The target is a single domain-containing protein from the obscura group, possibly shown as just one domain: MGFTPETEVSLNNYAHTAYPGRCVLDMEPSLVTLELGQGINLPNIPCVVLYCIGDGYGALHKCDHSKPPQSCRYGDFQKLDAAFPDCCQRKIICD

The starting binder is a nanobody, numbered sequentially along its chain: QVQLQESGGGLVQPGGSLRLSCAASGTLSKNGLMGWYRQAPGKERELVASIYGGDRTVYAESVEGRFTISRDNVKNTLYLQMNSLKPEDTAMYYCRDGVYDSWGQGTQVTVSS

Here is the predicted structure of the unmutated complex.
């Protein structure tokens, strides 16, 4: 039986004075800019999405993997290619 | 064009509560940053709470768990419920509509014993 963890969101500042109103990310080898309403999957962290909400601020969406069902633990991602939050689904290993 | 007017600020003791209101002259934006900024003297203006993408909310770490942003689309009003207030929350609070690039005039919140 698959299990979908809850998600969490945090507010981060991605403002850059050269790109007013945009979210700016340093994604080697170049900068990526996002306009209001644009989102991007972070390349180094599975199933994490940054959504640009305006004035250079971004909402960072993550899976909350800290609370598996009691007496169980999380196994592999089951839908890692799916869009957030469906990509958060994990296999559950009990016993 | 949307004009924004804040109200509900005042002087309150630490641990107290205030509810800020932001009345809009027209329909509030649904698909962008609608939020509350604050600015203490000598400090940069900072976003403390936002509603975005319809009903999604996000908060600065310093206020999460204490502040609640909400909106009433019938009254075209944005609210900020502030609980467990601290002296560090003392600032001028501004309503922001990022789609129309609109700011209110501000309402002062002072948290002092």
């Amino acid at each position: 039986m698959g299990f979908t963890p809850e998600t969490e969101v945090s507010l981060n500042n991605y403002a850059h004075t050269a790109y007013p109103g945009r979210c700016v990310l340093d994604m080697e080898p170049s900068l990526v800019t996002l306009e209001l309403g644009q989102g991007i999957n972070l390349p180094n962290i599975p199933c994490v999405v940054l959504y640009c909400i305006g004035d250079g601020y971004g909402a960072l969406h993550k899976c909350d993997h800290s609370k598996p069902p009691q007496s169980c633990r999380y196994g592999d991602f089951q839908k890692l290619d799916a869009a957030f939050p469906d990509c958060c689904q994990r296999k559950i290993i009990c016993d | 064009q949307v004009q924004l007017q804040e109200s509900g600020g005042g002087l309150v003791q630490p641990g107290g509560s205030l509810r800020l209101s932001c009345a809009a002259s027209g329909t509030l934006s649904k698909n962008g940053l609608m939020g509350w900024y604050r600015q203490a003297p000598g400090k940069e203006r900072e976003l403390v709470a936002s509603i975005y993408g319809g009903d999604r909310t996000v908060y600065a770490e310093s206020v999460e768990g204490r502040f609640t942003i909400s909106r009433d689309n019938v009254k075209n009003t944005l609210y900020l419920q502030m609980n467990s207030l601290k002296p560090e929350d003392t600032a001028m609070y501004y309503c922001r509509d990022g789609v129309y690039d609109s700011w209110g005039q501000g309402t002062q919140v002072t948290v002092s014993s």

The site comprises target strand residues V9, S10, L11, Y51, I53, G54, Y57, A59 and H61, plus loop residues L36 and D55. The nanobody meets it with its CDR loops and two framework residues: Y37 hydrogen-bonds to target D55, while L47 lies against target L11 and Y57, making a backbone hydrogen bond to the latter.

All structures and outcomes here are computed, not measured. Each mutant is built on and compared with the best design so far, the template.

## Mutant 1

In N31F/L33P/V58I, CDR1's N31 has no steady contact, L33 rests on target I53, and CDR2's V58 covers target V9, S10 and L11. The combination is expected to hurt badly. No reliable complex is predicted; proline may distort CDR1, or isoleucine crowd the strand.

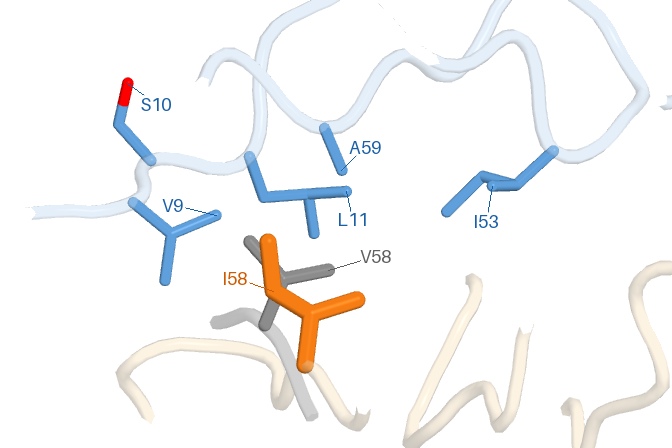
V58→I beside target V9, S10 and L11, with the old side chain gray, the new one orange and target residues blue. The close-ups each come from a single predicted structure, whose polar contacts are dashed; the text follows the consensus of the predictions, so the two can differ.

## Mutant 2

L33V/V58A shortens the side chains facing target I53 and V9–L11. It outperforms the start in silico and becomes the template. V33 touches target L36 as well as I53, while A58 keeps only L11. The added hydrophobic contact may outweigh those lost.

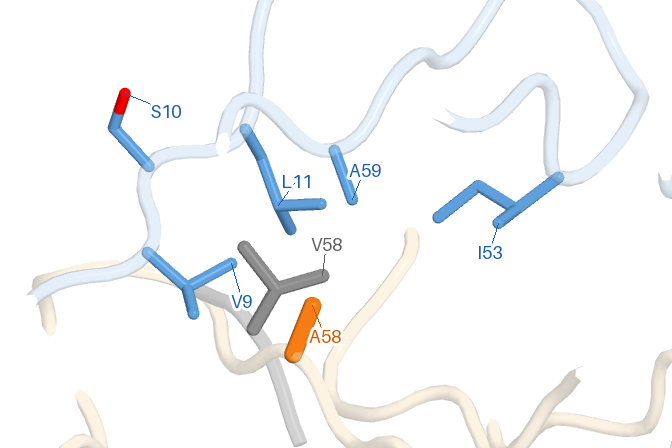
V58→A near target V9, S10 and L11.

## Mutant 3

V33F/G54I enlarges V33, which sits on target L36 and I53, and CDR2's G54, which has no stable partner. A large drop in affinity is expected. The binding mode becomes uncertain, perhaps because phenylalanine is too bulky or the loop needs glycine's flexibility.

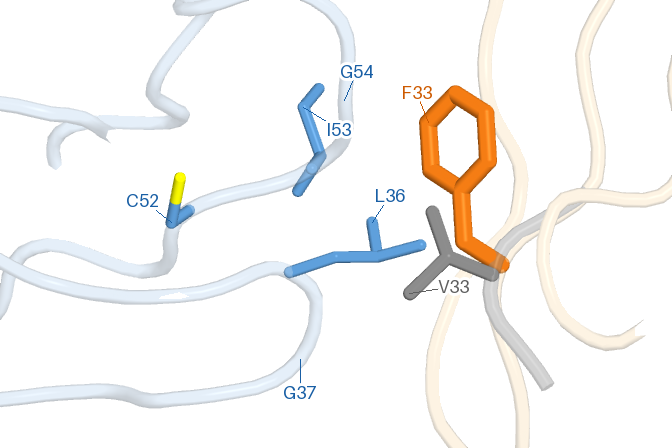
V33→F with target L36 and I53.

## Mutant 4

K30R/G98S alters CDR1's K30, without lasting contacts, and CDR3's G98, which grazes target L36. Predicted affinity is essentially unchanged, and the template stays. R30 finds no partner, and S98 settles against L36 without evident benefit.

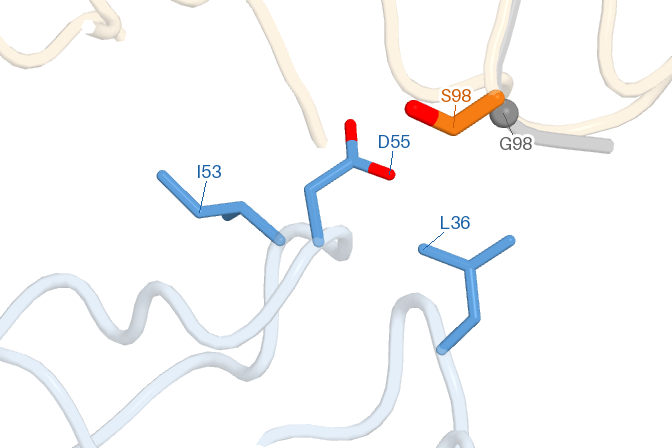
G98→S near target L36, I53 and D55.

## Mutant 5

R56K/A58G changes two CDR2 residues: R56 lies along target Y51 and hydrogen-bonds to it, and A58 touches target L11. The pair underperforms severely in silico. K56 contacts target Y51 and H61 without that bond, and G58 only skims V9 and L11. Binder Y37 also loses its packing on D55, and L47 its backbone bond, suggesting wider loosening.

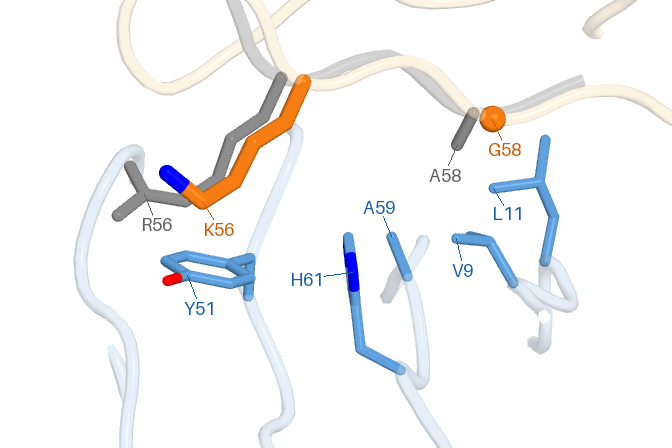
R56→K and A58→G with target V9, L11, Y51 and H61.

## Mutant 6

K30R/A58V/G98S revisits the contact-free K30 and the G98 near target L36, and restores valine where A58 touches target L11. It is expected to enhance affinity and becomes the template. V58 spans target V9, S10, L11 and A59, although binder Y52 stops packing on H61.

Since K30R/G98S alone was neutral, the gain points to valine, which probably fills the space better. That also suggests L33→V drove mutant 2's improvement.

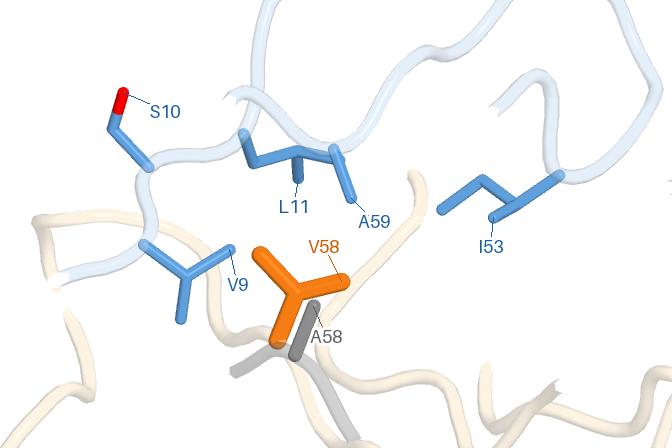
A58→V among target V9, S10, L11 and A59.

## Mutant 7

Y52F/V58L/Y59F lies wholly in CDR2. Y52 rests on target Y51, I53 and A59 and hydrogen-bonds to H61; V58 covers target V9–L11 and A59; binder Y59 brushes L11. These substitutions are expected to hurt greatly. No dependable pose emerges, possibly reflecting the missing Y52 hydroxyl or leucine's different shape.

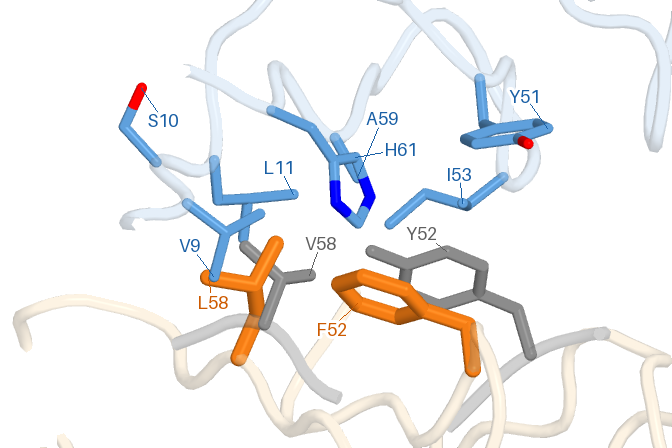
V58→L and Y52→F with target V9, L11, Y51 and H61.

## Mutant 8

Y59L/R96M replaces Y59, marginally touching target L11, and CDR3's R96, which forms a salt bridge with target D55. It is expected to reduce affinity sharply. L59 stays peripheral, while M96 has no steady contact. Binder Y52 regains packing on H61, but Y37 loses its D55 hydrogen bond and Y57 packing. Leaving the aspartate without these partners is the likely cost.

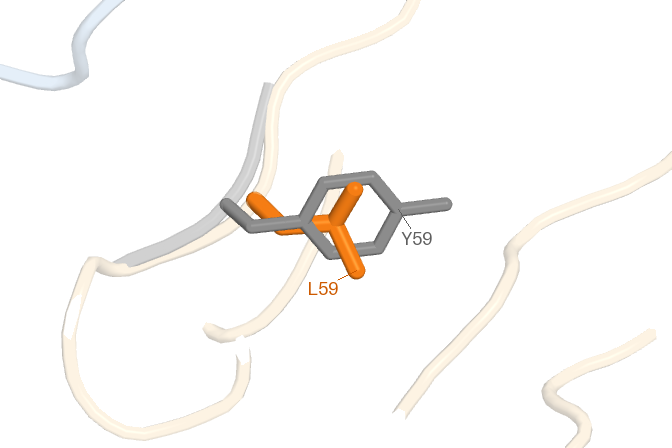
Y59→L, with no target residue close enough to draw.

## Mutant 9

Y52K/R56S/V58L replaces the residues hydrogen-bonded to target H61 and Y51, plus the valine over V9–L11. In silico, it underperforms by a wide margin. No convincing complex forms, plausibly because three CDR2 contact points are disturbed together.

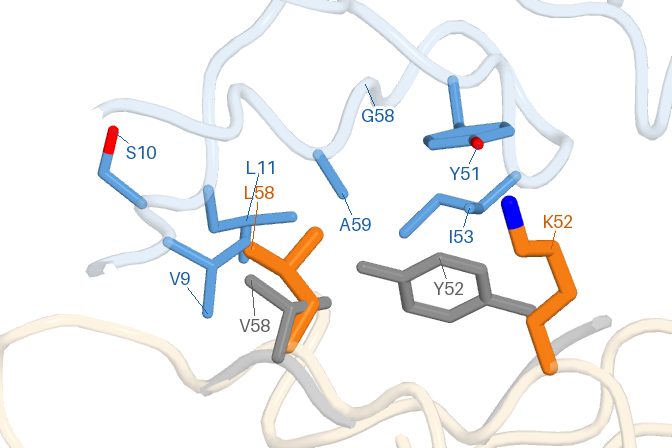
V58→L and Y52→K laid onto the template's pose, near target V9, L11, Y51 and I53.

## Mutant 10

Y52L/R56F exchanges two residues that both lean on target Y51, with Y52 also reaching I53, A59 and H61. Affinity is expected to fall steeply, and the model cannot place the binder reliably. Neither new side chain can hydrogen-bond, so hydrophobicity alone may be insufficient here.

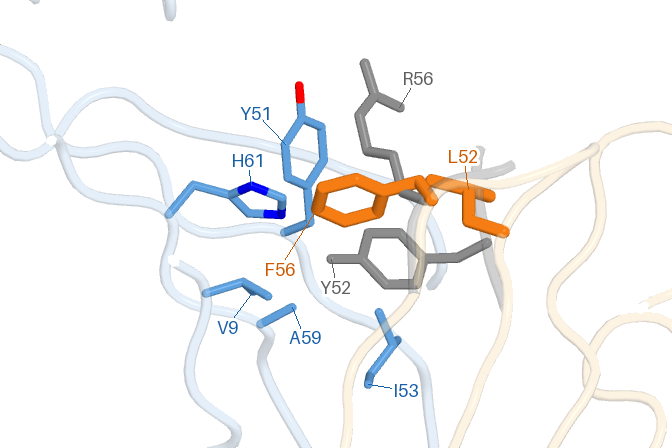
Y52→L and R56→F laid onto the template's pose, near target Y51, I53 and H61.

## Mutant 11

V33T/Y59H/S98P changes V33 on target L36 and I53, Y59 at the edge of L11, and S98 on L36. The trio is expected to help and is carried forward as the template. Each position keeps its contacts, and binder R96 adds packing against D55. Threonine preserves valine's branched shape and proline may stiffen CDR3, but no substitution can be credited individually.

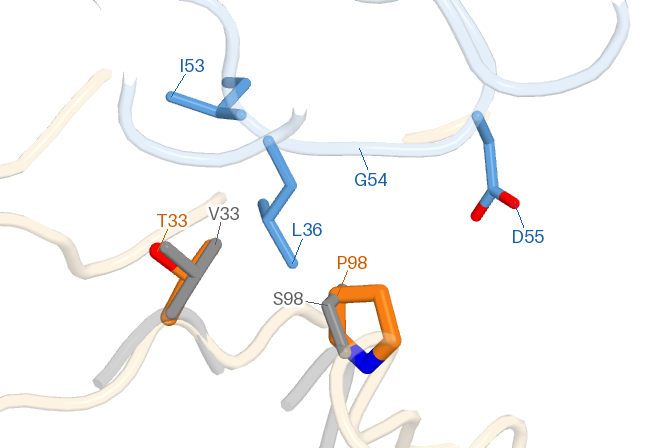
S98→P and V33→T with target L36, I53 and D55.

## Mutant 12

Y52M/V99I replaces the tyrosine spanning target Y51, I53, A59 and H61, and CDR3's V99, which skims target L36. It greatly underperforms the template in silico. I99 remains marginal, and M52 retains only I53 and A59. Binder T33, R56 and V58 lose contact with target L36, Y51 and A59 respectively, so the tyrosine may help seat its neighbors.

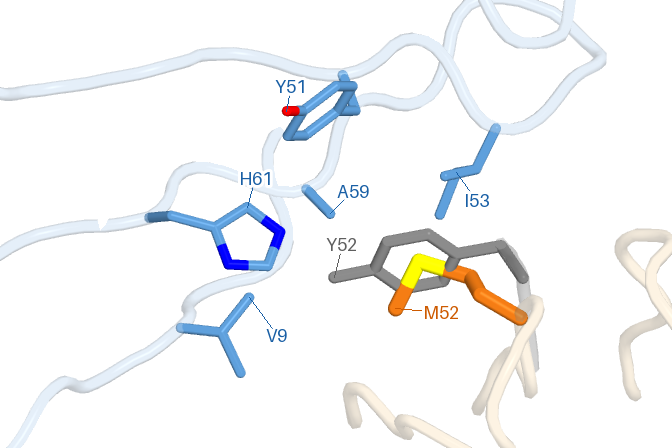
Y52→M with target Y51, I53, A59 and H61.

## Mutant 13

In S50P/R56G/V58I, CDR2's S50 lightly touches target I53, R56 lies on target Y51, and V58 covers target V9–L11 and A59. The changes are expected to hurt severely. The pose is unresolved; proline and glycine could disrupt CDR2's backbone, obscuring isoleucine's own effect.

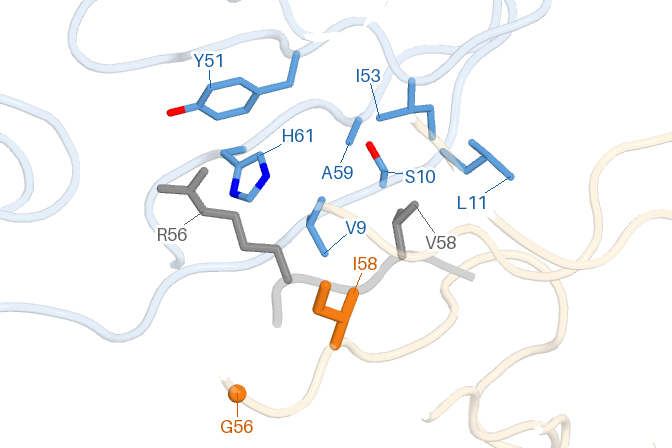
V58→I and R56→G laid onto the template's pose, near target V9, L11 and Y51.

## Mutant 14

S50N/Y52F/R96Y alters S50 beside target I53, Y52 with its bond to H61, and R96 with its bridge to D55. A major reduction in affinity is expected, with no trustworthy pose. Removing both polar anchors is a plausible cause.

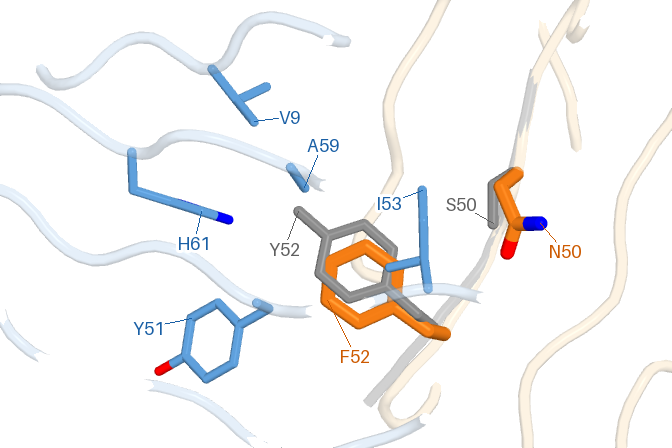
Y52→F and S50→N laid onto the template's pose, near target Y51, I53 and H61.

## Mutant 15

Y52F/T57L/H59W removes the hydroxyl bonded to target H61 and enlarges CDR2's T57 and H59, which graze target V9 and L11. This mutant underperforms in silico. F52 contacts target I53, A59 and H61, but loses Y51 and the hydrogen bond; L57 and W59 remain peripheral. Binder R56 and R96 also lose packing on Y51 and D55. Phenylalanine can evidently sit here, though probably less securely than tyrosine.

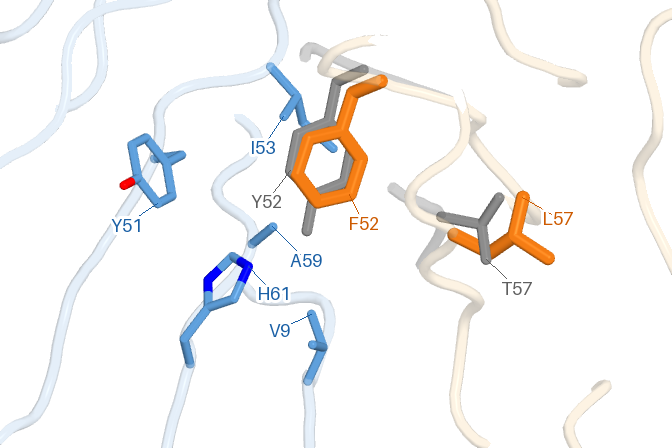
Y52→F and T57→L with target V9, Y51, I53 and H61.

## Mutant 16

T33L/Y52F/P98L changes T33 on target L36 and I53, Y52 at target H61, and P98 on L36. The set is expected to hurt substantially, and no credible complex is predicted. Two leucines may crowd target L36, compounding the missing hydroxyl.

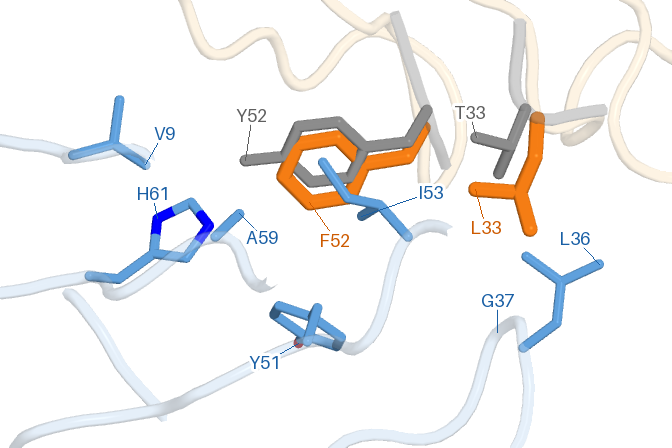
Y52→F and T33→L with target L36, Y51, I53 and H61.

## What the target wants

Mutant 11 is the best overall. It carries K30R/L33T/Y59H/G98P relative to the start, which it far outperforms in silico, and its interface is confidently predicted.

Its sequence is: QVQLQESGGGLVQPGGSLRLSCAASGTLSRNGTMGWYRQAPGKERELVASIYGGDRTVHAESVEGRFTISRDNVKNTLYLQMNSLKPEDTAMYYCRDPVYDSWGQGTQVTVSS

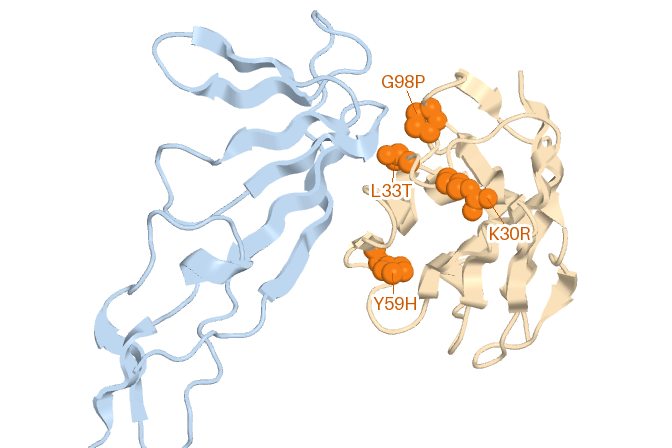
The whole final complex, with the target pale blue, the binder pale orange and side chains that differ from the start as orange spheres.

The predictions favor binder Y52, whose ring covers target Y51, I53 and A59 while its hydroxyl reaches H61, supported by R56 against Y51. They favor R96 and Y37 as polar partners for target D55, and L47 against target L11, I53 and Y57, although Y37 and L47 were never varied.

Elsewhere, compact side chains fare best: valine at binder 58 over target V9–L11, threonine or valine at 33 between target L36 and I53, and proline at 98 beside L36, where serine also serves. Binder positions 30 and 59 contribute little direct contact.

The predictions discourage replacing Y52, R56 or R96, introducing bulk or proline at 33, and using glycine, leucine or isoleucine at 58. These warnings come from combined substitutions, so each residue's share of the cost remains an inference.